# Interface changes in an antibody Fv against glycine cleavage system H protein

The target is a bacterial glycine cleavage system H protein. Its binding site combines strands bearing acidic and hydrophobic side chains with the adjoining loops.

Target sequence: MMIDPDARYLKTHEWAKKDGNLIAVGLTAYAIEQLGDIVYLELPEVGRTLKQGDMFGVVESVKSASDMYAPVSGTVVQANAAACDNPDSLKQDPYGAGWLIKIDPSDIAELDGLMDAEAYRKFLETEA

Starting Fv: VH: EVTLKESGPALVKPTQTLTLTCTFSGFSRPFEFLRAGWIRQPPGKALEWLANIRSMNRKYYNPSLKNRLTISKDTSKNQVVLTMTNMDPVDTATYYCARTRKLRTDVWGQGTMVTVSS VL: DIQMTQSPSSLSASVGDRVTITCLASEDISDFLAWYQQKPGKAPKLLIYAADNLESGVPSRFSGSGSGTDYTLTISSLQPEDFATYYCQQLKSYPLTFGGGTKVEIK

The two are predicted to dock like this:
Amino acid sequence: MMIDPDARYLKTHEWAKKDGNLIAVGLTAYAIEQLGDIVYLELPEVGRTLKQGDMFGVVESVKSASDMYAPVSGTVVQANAAACDNPDSLKQDPYGAGWLIKIDPSDIAELDGLMDAEAYRKFLETEA
Amino acid sequence: EVTLKESGPALVKPTQTLTLTCTFSGFSRPFEFLRAGWIRQPPGKALEWLANIRSMNRKYYNPSLKNRLTISKDTSKNQVVLTMTNMDPVDTATYYCARTRKLRTDVWGQGTMVTVSS
Amino acid sequence: DIQMTQSPSSLSASVGDRVTITCLASEDISDFLAWYQQKPGKAPKLLIYAADNLESGVPSRFSGSGSGTDYTLTISSLQPEDFATYYCQQLKSYPLTFGGGTKVEIK
Repeated sequence: MMIDPDARYLKTHEWAKKDGNLIAVGLTAYAIEQLGDIVYLELPEVGRTLKQGDMFGVVESVKSASDMYAPVSGTVVQANAAACDNPDSLKQDPYGAGWLIKIDPSDIAELDGLMDAEAYRKFLETEA
Repeated sequence: EVTLKESGPALVKPTQTLTLTCTFSGFSRPFEFLRAGWIRQPPGKALEWLANIRSMNRKYYNPSLKNRLTISKDTSKNQVVLTMTNMDPVDTATYYCARTRKLRTDVWGQGTMVTVSS
Repeated sequence: DIQMTQSPSSLSASVGDRVTITCLASEDISDFLAWYQQKPGKAPKLLIYAADNLESGVPSRFSGSGSGTDYTLTISSLQPEDFATYYCQQLKSYPLTFGGGTKVEIK
């Protein structure tokens, strides 16, 4: 199971990673595997303000839809239209090209409160 | 538990602009993430897809209607609005709004009959 | 545009019959196909999505099959409440086209 050592993680299986002054956000390789074939993504408009834990979008597979939650507070400055057009491509590069939004963070310290890669790996061992 | 209700005029004259409103209720996610579409059905004829709207203000139209259609969301009123210009008697139909997903159209309004005549 | 050719346009059947309705897409739609039932004066009701997935609350006598361009709706034992018009719709690409419909009538 691929886990990016440079990312931080939510229990809801989003990752957050510094990208210059921004925070890139996506779904973990584990989440993508559990969803199976992803057929659709709903992403927020650029300019949307988020608080940590806010729902920022929806990921849809054949049988289910799951909410995606913001790892940090801030303003959405980019949303990945290419991923919306070809959601199955997230399987190819979950932690790189598979980013979903980029946030201009309002409180960068929030990132330090998230699980690091080792904590996330241990968390996955408790998943059924 | 999501329900949709169409509202608008039952009768329009040829060349007039039709405006139809779809009001959503019973949804649990923020309205901005609800996807919607419009479908029509002339009396005794097949269903015809007209337009969809999704997040990020992305809009899709049936090209056979040549820029006669405009779809929009009003999040303050939980409404989706369809405007259709230059109405003609052949546009007489029942107009449905619906909640759309990628693989299905799972919730339909009851429909509203629109007659176009002098 | 993806054309959906639905056949037959109508059929007559008796209660208990096995009924089969076909949709042909003009190009591969990769199972992005839904089936709807419509009774007179009513809105359509979703039956099947993604070619073969039964919507919640739909009786198990309804099933979908097929792949690529060829798709089938089957009613294994027709019931009185199944006399209706049935539509397929492709959801692969815009415009999201419907088939012409199949009216199922009592014999």

All structures and effects on binding are computed predictions, plausible but not measured. The prefixes H: and L: mark the binder's heavy and light chains, and unprefixed residues belong to the target. Numbering is sequential along each chain and follows no antibody scheme. Each variant is made from and compared with the reference, the best design so far.

## 1. H:Lys102→Ile

This variant's predicted affinity is lower than that of the reference. In CDR-H3, the lysine rests against target Val39. With the shorter, branched and uncharged isoleucine, no reliable binding pose emerges, so the contacts cannot explain the loss. Lysine stays.

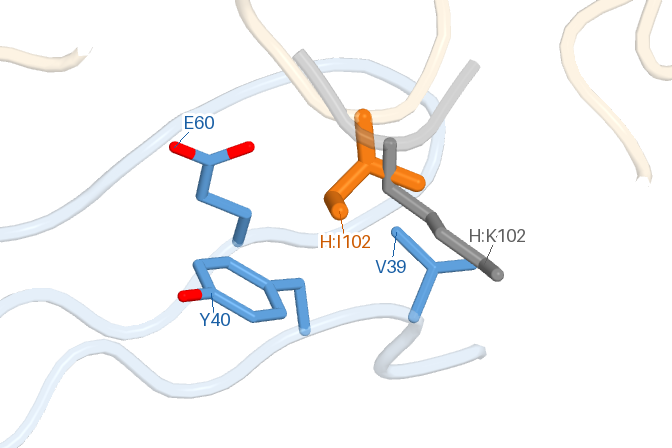
H:Lys102→Ile is shown with the old side chain gray, the new one orange, and target Val39, Tyr40 and Glu60 blue. Dashes in these pictures mark polar contacts in a single prediction; the text follows the consensus of the predictions, so the two can differ.

## 2. H:Arg35→Trp

For this binder, H:Arg35→Trp is predicted to hinder binding. The CDR-H1 arginine lies against Tyr40 and Glu42 and forms salt bridges with Glu42 and Glu60. The variant cannot be placed with confidence. Tryptophan removes the charge and adds a rigid, bulky ring, either of which might matter. Arginine is retained.

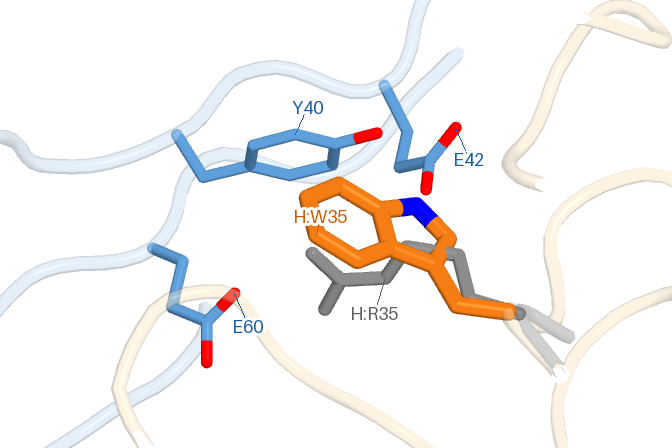
H:Arg35→Trp is overlaid on the reference pose beside target Tyr40, Glu42 and Glu60.

## 3. H:Leu103→Thr

Once H:Leu103→Thr is introduced, the Fv is predicted to bind more tightly. The CDR-H3 leucine packs against Val39 and Val62, which threonine only grazes. Elsewhere, H:Arg54 gains a hydrogen bond to the Leu41 backbone and a salt bridge with Glu42, and L:Phe32 meets Val39. The smaller side chain may let neighboring loops settle closer. This variant becomes the reference.

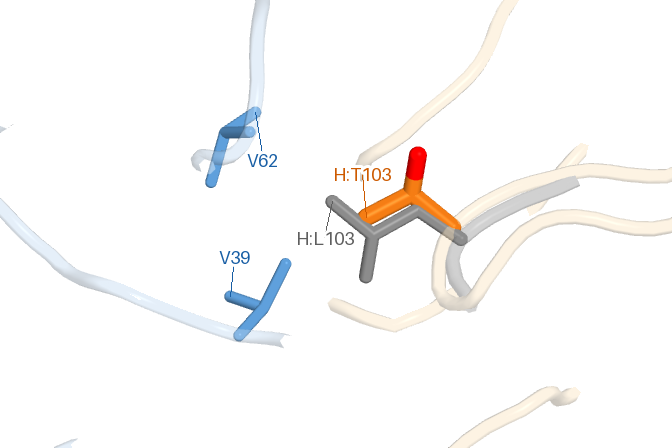
H:Leu103→Thr is shown with target Val39 and Val62.

## 4. H:Arg29→Lys

H:Arg29→Lys is expected to weaken the complex. At this CDR-H1 position, lysine preserves the Asp67 salt bridge and the contact with Met55 but loses Val58. New packing between H:Glu32 and target Arg48 does not compensate. Arginine's reach and shape appear to matter beyond its charge, and it stays.

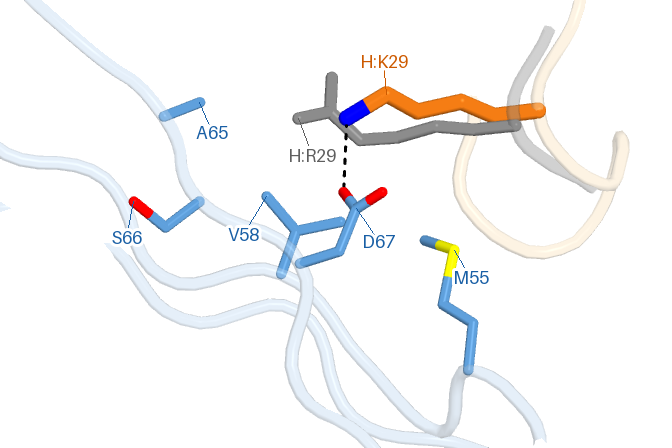
H:Arg29→Lys is shown with target Met55, Val58 and Asp67.

## 5. H:Met56→Leu

Predicted affinity is compromised by H:Met56→Leu. The CDR-H2 methionine contacts Leu43 and Ala79, whereas the variant has no dependable pose. Both side chains are hydrophobic, so methionine's flexible, unbranched shape may be what suits this surface. The change is dropped.

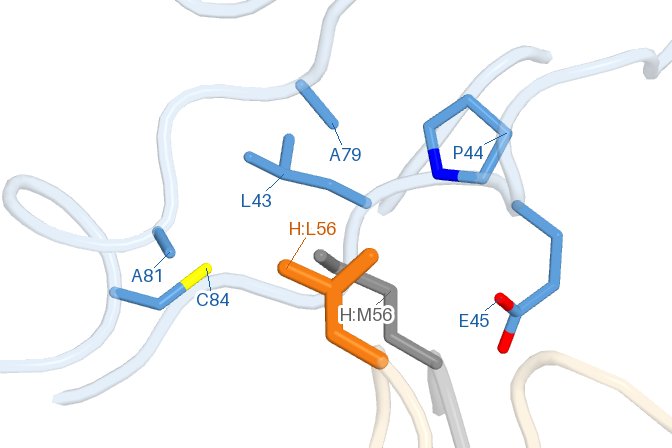
H:Met56→Leu is shown with target Leu43, Pro44 and Ala79.

## 6. H:Arg35→Met

With H:Arg35→Met in the sequence, computed affinity is about unchanged. Methionine still lies against Tyr40 but gives up the packing and salt bridge with Glu42. Charge therefore seems dispensable here, which points to bulk or shape as tryptophan's problem in variant 2. The reference keeps arginine.

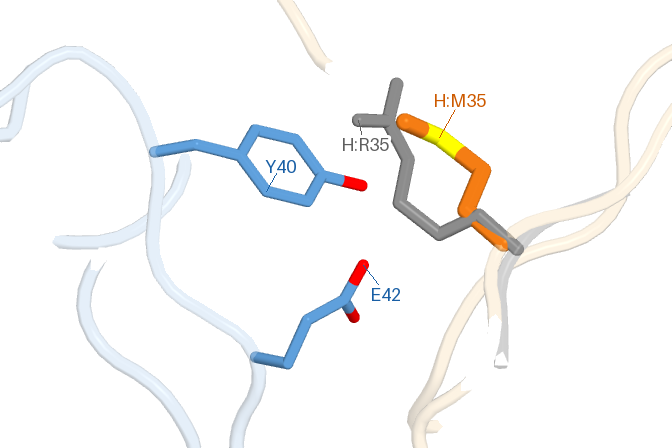
H:Arg35→Met is shown with target Tyr40 and Glu42.

## 7. H:Ser55→Gln

This variant's modelled affinity is far lower than that of the reference. The CDR-H2 serine sits against Glu42, hydrogen bonds to it through both backbone and side chain, and also bonds to the Leu43 backbone. Glutamine yields no trustworthy pose and is perhaps too long for such close polar contacts. Serine stays.

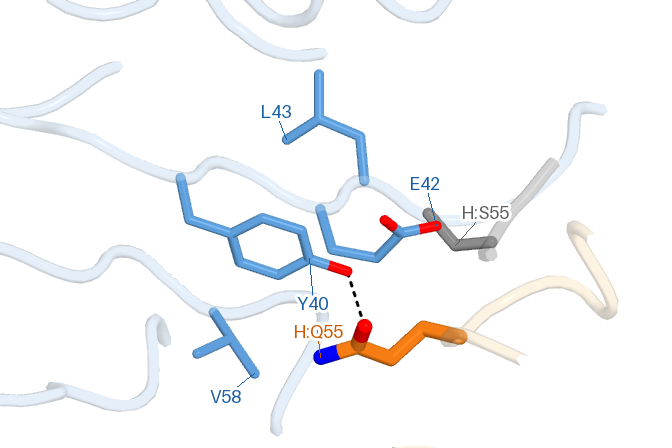
H:Ser55→Gln is shown with target Tyr40, Glu42 and Leu43.

## 8. H:Phe33→Ser

H:Phe33→Ser is predicted to help binding. The CDR-H1 phenylalanine covers Glu42, Leu43, Pro44, Met55, Phe56 and Gly57. Serine keeps only Met55 and adds a hydrogen bond to Asp67, and the pose shifts. H:Arg29 trades Met55 and Val58 for Ala65, H:Pro30 leaves Met55, and H:Met56 gains packing and a backbone hydrogen bond with Glu42. Despite its broad contact, the ring may have held the binder in a less favorable position. This variant becomes the reference.

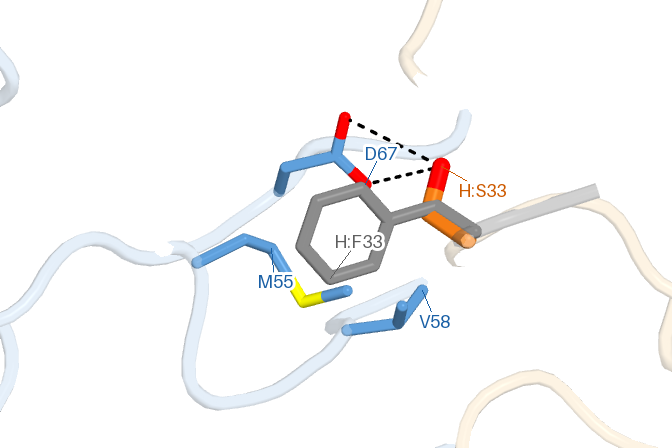
H:Phe33→Ser is shown near target Met55, Val58 and Asp67, with the previous binder overlaid on the new pose.

## 9. H:Arg54→His

Once H:Arg54→His is introduced, the Fv is predicted to bind far more tightly. The CDR-H2 arginine contacts Tyr40 and Glu42, with a hydrogen bond to the former and a salt bridge to the latter. Histidine hydrogen bonds to both and packs against Glu42. Meanwhile, H:Arg35 loses its hydrogen bond to Tyr40, and H:Ser55 loses those to Glu42. The compact ring may fit better, but the contacts do not explain so large a gain. The change is carried forward.

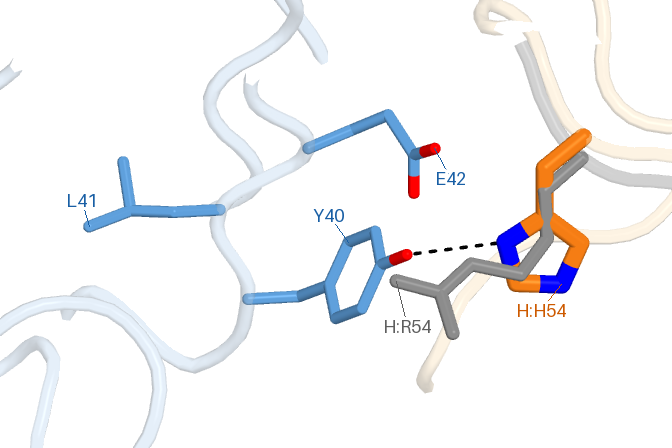
H:Arg54→His is shown with target Tyr40, Leu41 and Glu42.

## 10. L:Asn53→Trp

L:Asn53→Trp is expected to leave the complex about as stable as before. The CDR-L2 asparagine only brushes Val62 and Lys63, while tryptophan packs against both. Target Lys63 gains contact with H:Arg104 but loses it with L:Tyr49, so the effects may cancel. Asparagine is retained.

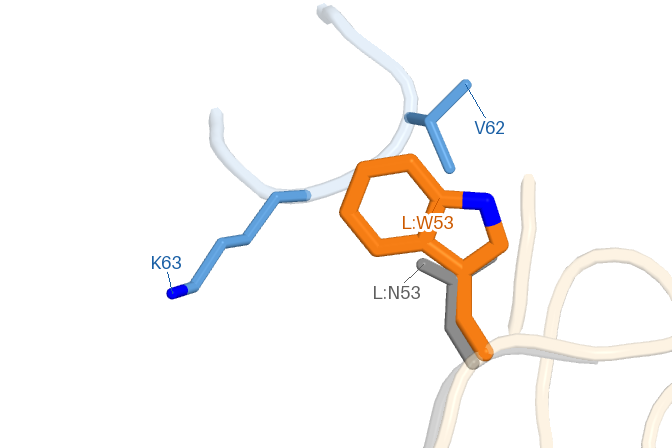
L:Asn53→Trp is shown with target Val62 and Lys63.

## 11. H:Arg29→Gly

Computed affinity is compromised by H:Arg29→Gly. In the current pose, arginine rests on Ala65 and forms a salt bridge with Asp67, while glycine makes no lasting target contact. Together with variant 4, this suggests that the position benefits from arginine's full side chain. The change is dropped.

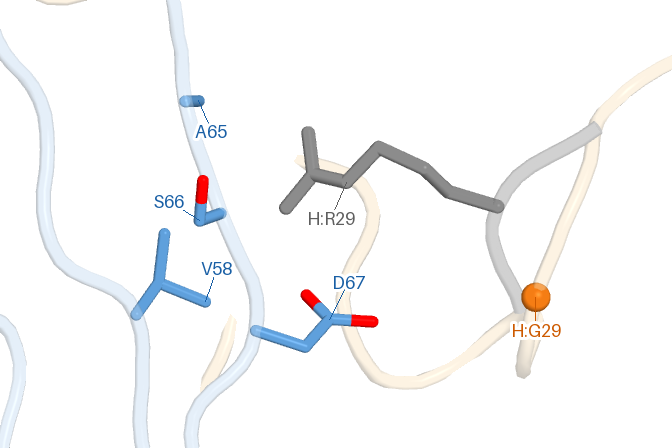
H:Arg29→Gly is shown with target Val58, Ala65 and Asp67.

## 12. L:Tyr49→Trp

With L:Tyr49→Trp in the sequence, predicted affinity is far lower. This framework tyrosine lies against Val62 and Lys63, but tryptophan keeps only Val62. H:Thr103 also loses its packing on Val62 and its hydrogen bond to that residue's backbone, and H:Arg29 loses Ala65. The larger ring may displace the binder from this target loop. Tyrosine stays.

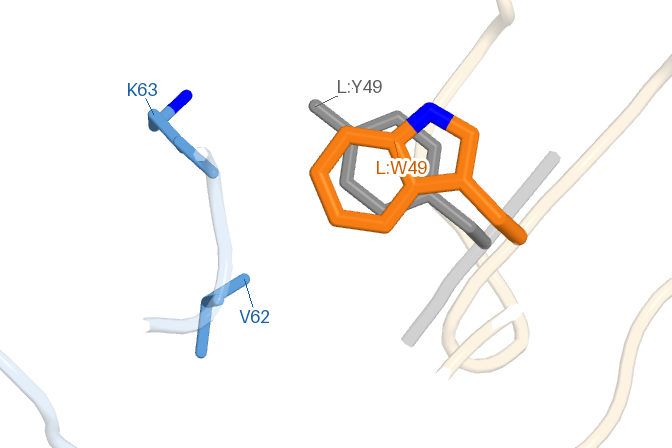
L:Tyr49→Trp is shown with target Val62 and Lys63.

## 13. L:Ala50→Trp

This variant's predicted affinity is about the same as the reference's. The CDR-L2 alanine scarcely reaches Val62, whereas tryptophan contacts both Val39 and Val62. As in variant 10, there seems to be room for a large ring but little benefit from it. Alanine is retained.

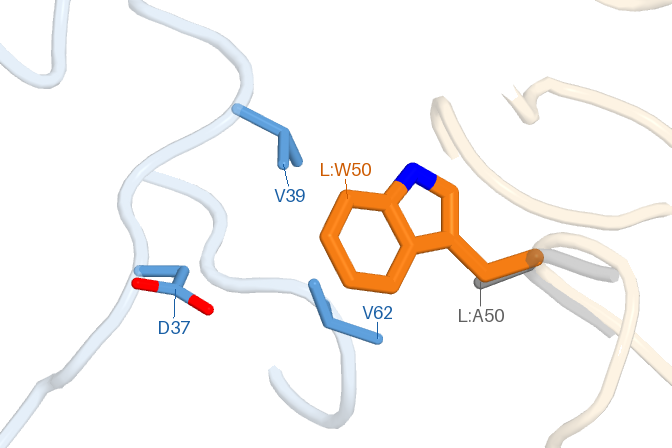
L:Ala50→Trp is shown with target Asp37, Val39 and Val62.

## 14. H:Arg58→Lys

For this binder, H:Arg58→Lys is modelled as roughly neutral. The CDR-H2 arginine forms a salt bridge with Glu42 and a hydrogen bond to the Leu43 backbone, while lysine has no persistent target contact. These interactions may add little net stability, perhaps because water competes for them. The reference is unchanged.

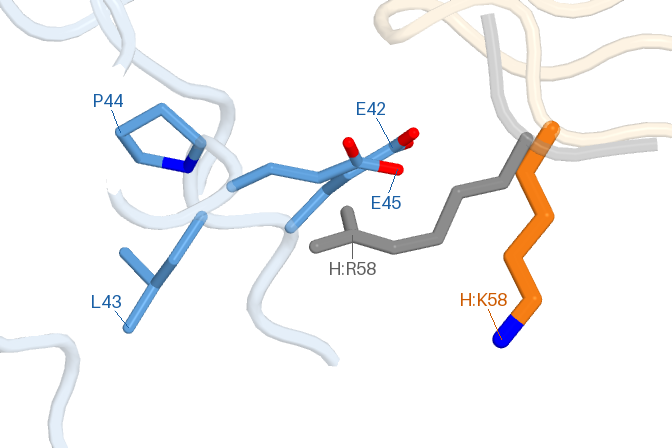
H:Arg58→Lys is shown with target Glu42, Leu43, Pro44 and Glu45.

## 15. H:Thr103→Leu

Once H:Thr103→Leu restores the starting residue, the Fv is predicted to bind more weakly. Threonine now packs against Val62 and hydrogen bonds to its backbone. Leucine touches Val39 and Val62 but has no hydroxyl for that bond. H:Arg104 also loses its bond to the Val62 backbone, L:Phe32 leaves Val39, and L:Tyr49 leaves Lys63. As variant 3 suggests, leucine may crowd out its neighbors' contacts. Threonine stays.

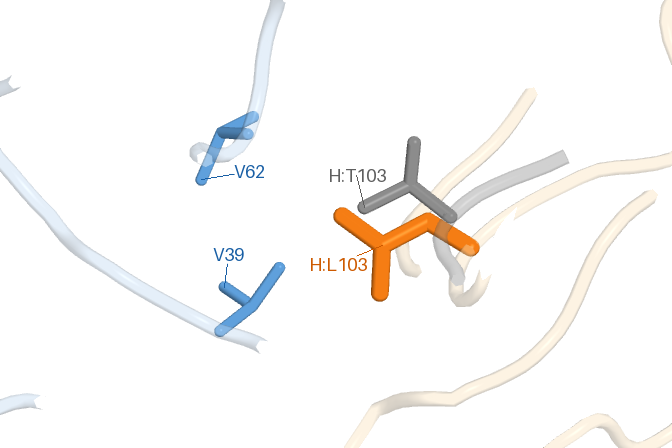
H:Thr103→Leu is shown with target Val39 and Val62.

## Final design and target preferences

The best design combines H:Phe33→Ser/H:Arg54→His/H:Leu103→Thr. It is predicted to bind far better than the starting Fv, and its interface is modelled with confidence.

Final Fv: VH: EVTLKESGPALVKPTQTLTLTCTFSGFSRPFESLRAGWIRQPPGKALEWLANIHSMNRKYYNPSLKNRLTISKDTSKNQVVLTMTNMDPVDTATYYCARTRKTRTDVWGQGTMVTVSS VL: DIQMTQSPSSLSASVGDRVTITCLASEDISDFLAWYQQKPGKAPKLLIYAADNLESGVPSRFSGSGSGTDYTLTISSLQPEDFATYYCQQLKSYPLTFGGGTKVEIK

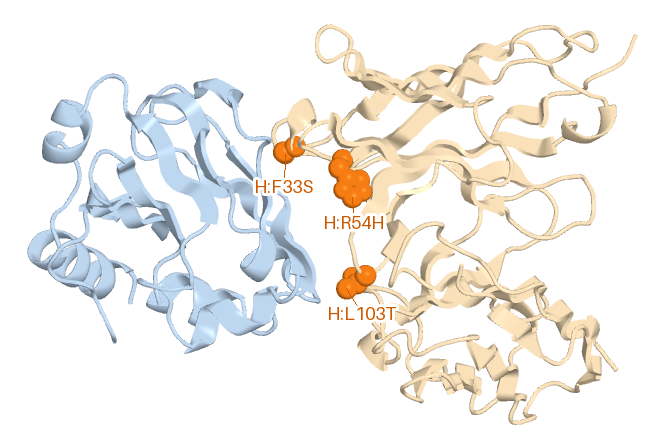
The final complex is shown with the target pale blue, the binder pale orange, and side chains that differ from the start as orange spheres.

Along the target's strands, the predictions favor compact hydrogen-bonding residues: H:His54 at Tyr40 and Glu42, and H:Ser33 at Asp67. They also favor the long, charged H:Arg29 at Asp67 and the flexible, hydrophobic H:Met56, which ends up covering the patch vacated by H:Phe33. Not every salt bridge appears necessary, since those from H:Arg35 and H:Arg58 to Glu42 can each be lost with little predicted effect.

Around Val39 and the Val62–Lys63 loop, the predictions favor a small polar residue at H:103, lysine at H:102 and tyrosine at L:49. H:Arg101 and H:Arg104 hydrogen bond to the loop's backbone, and L:Phe32 covers Val39.

In the settings tested, the predictions disfavor tryptophan at H:35 or L:49, glutamine at H:55, lysine or glycine at H:29, and branched hydrophobic residues at H:56, H:102 or H:103. Added aromatic bulk at L:50 or L:53 brings no clear gain, so fit appears to matter more here than the extent of contact.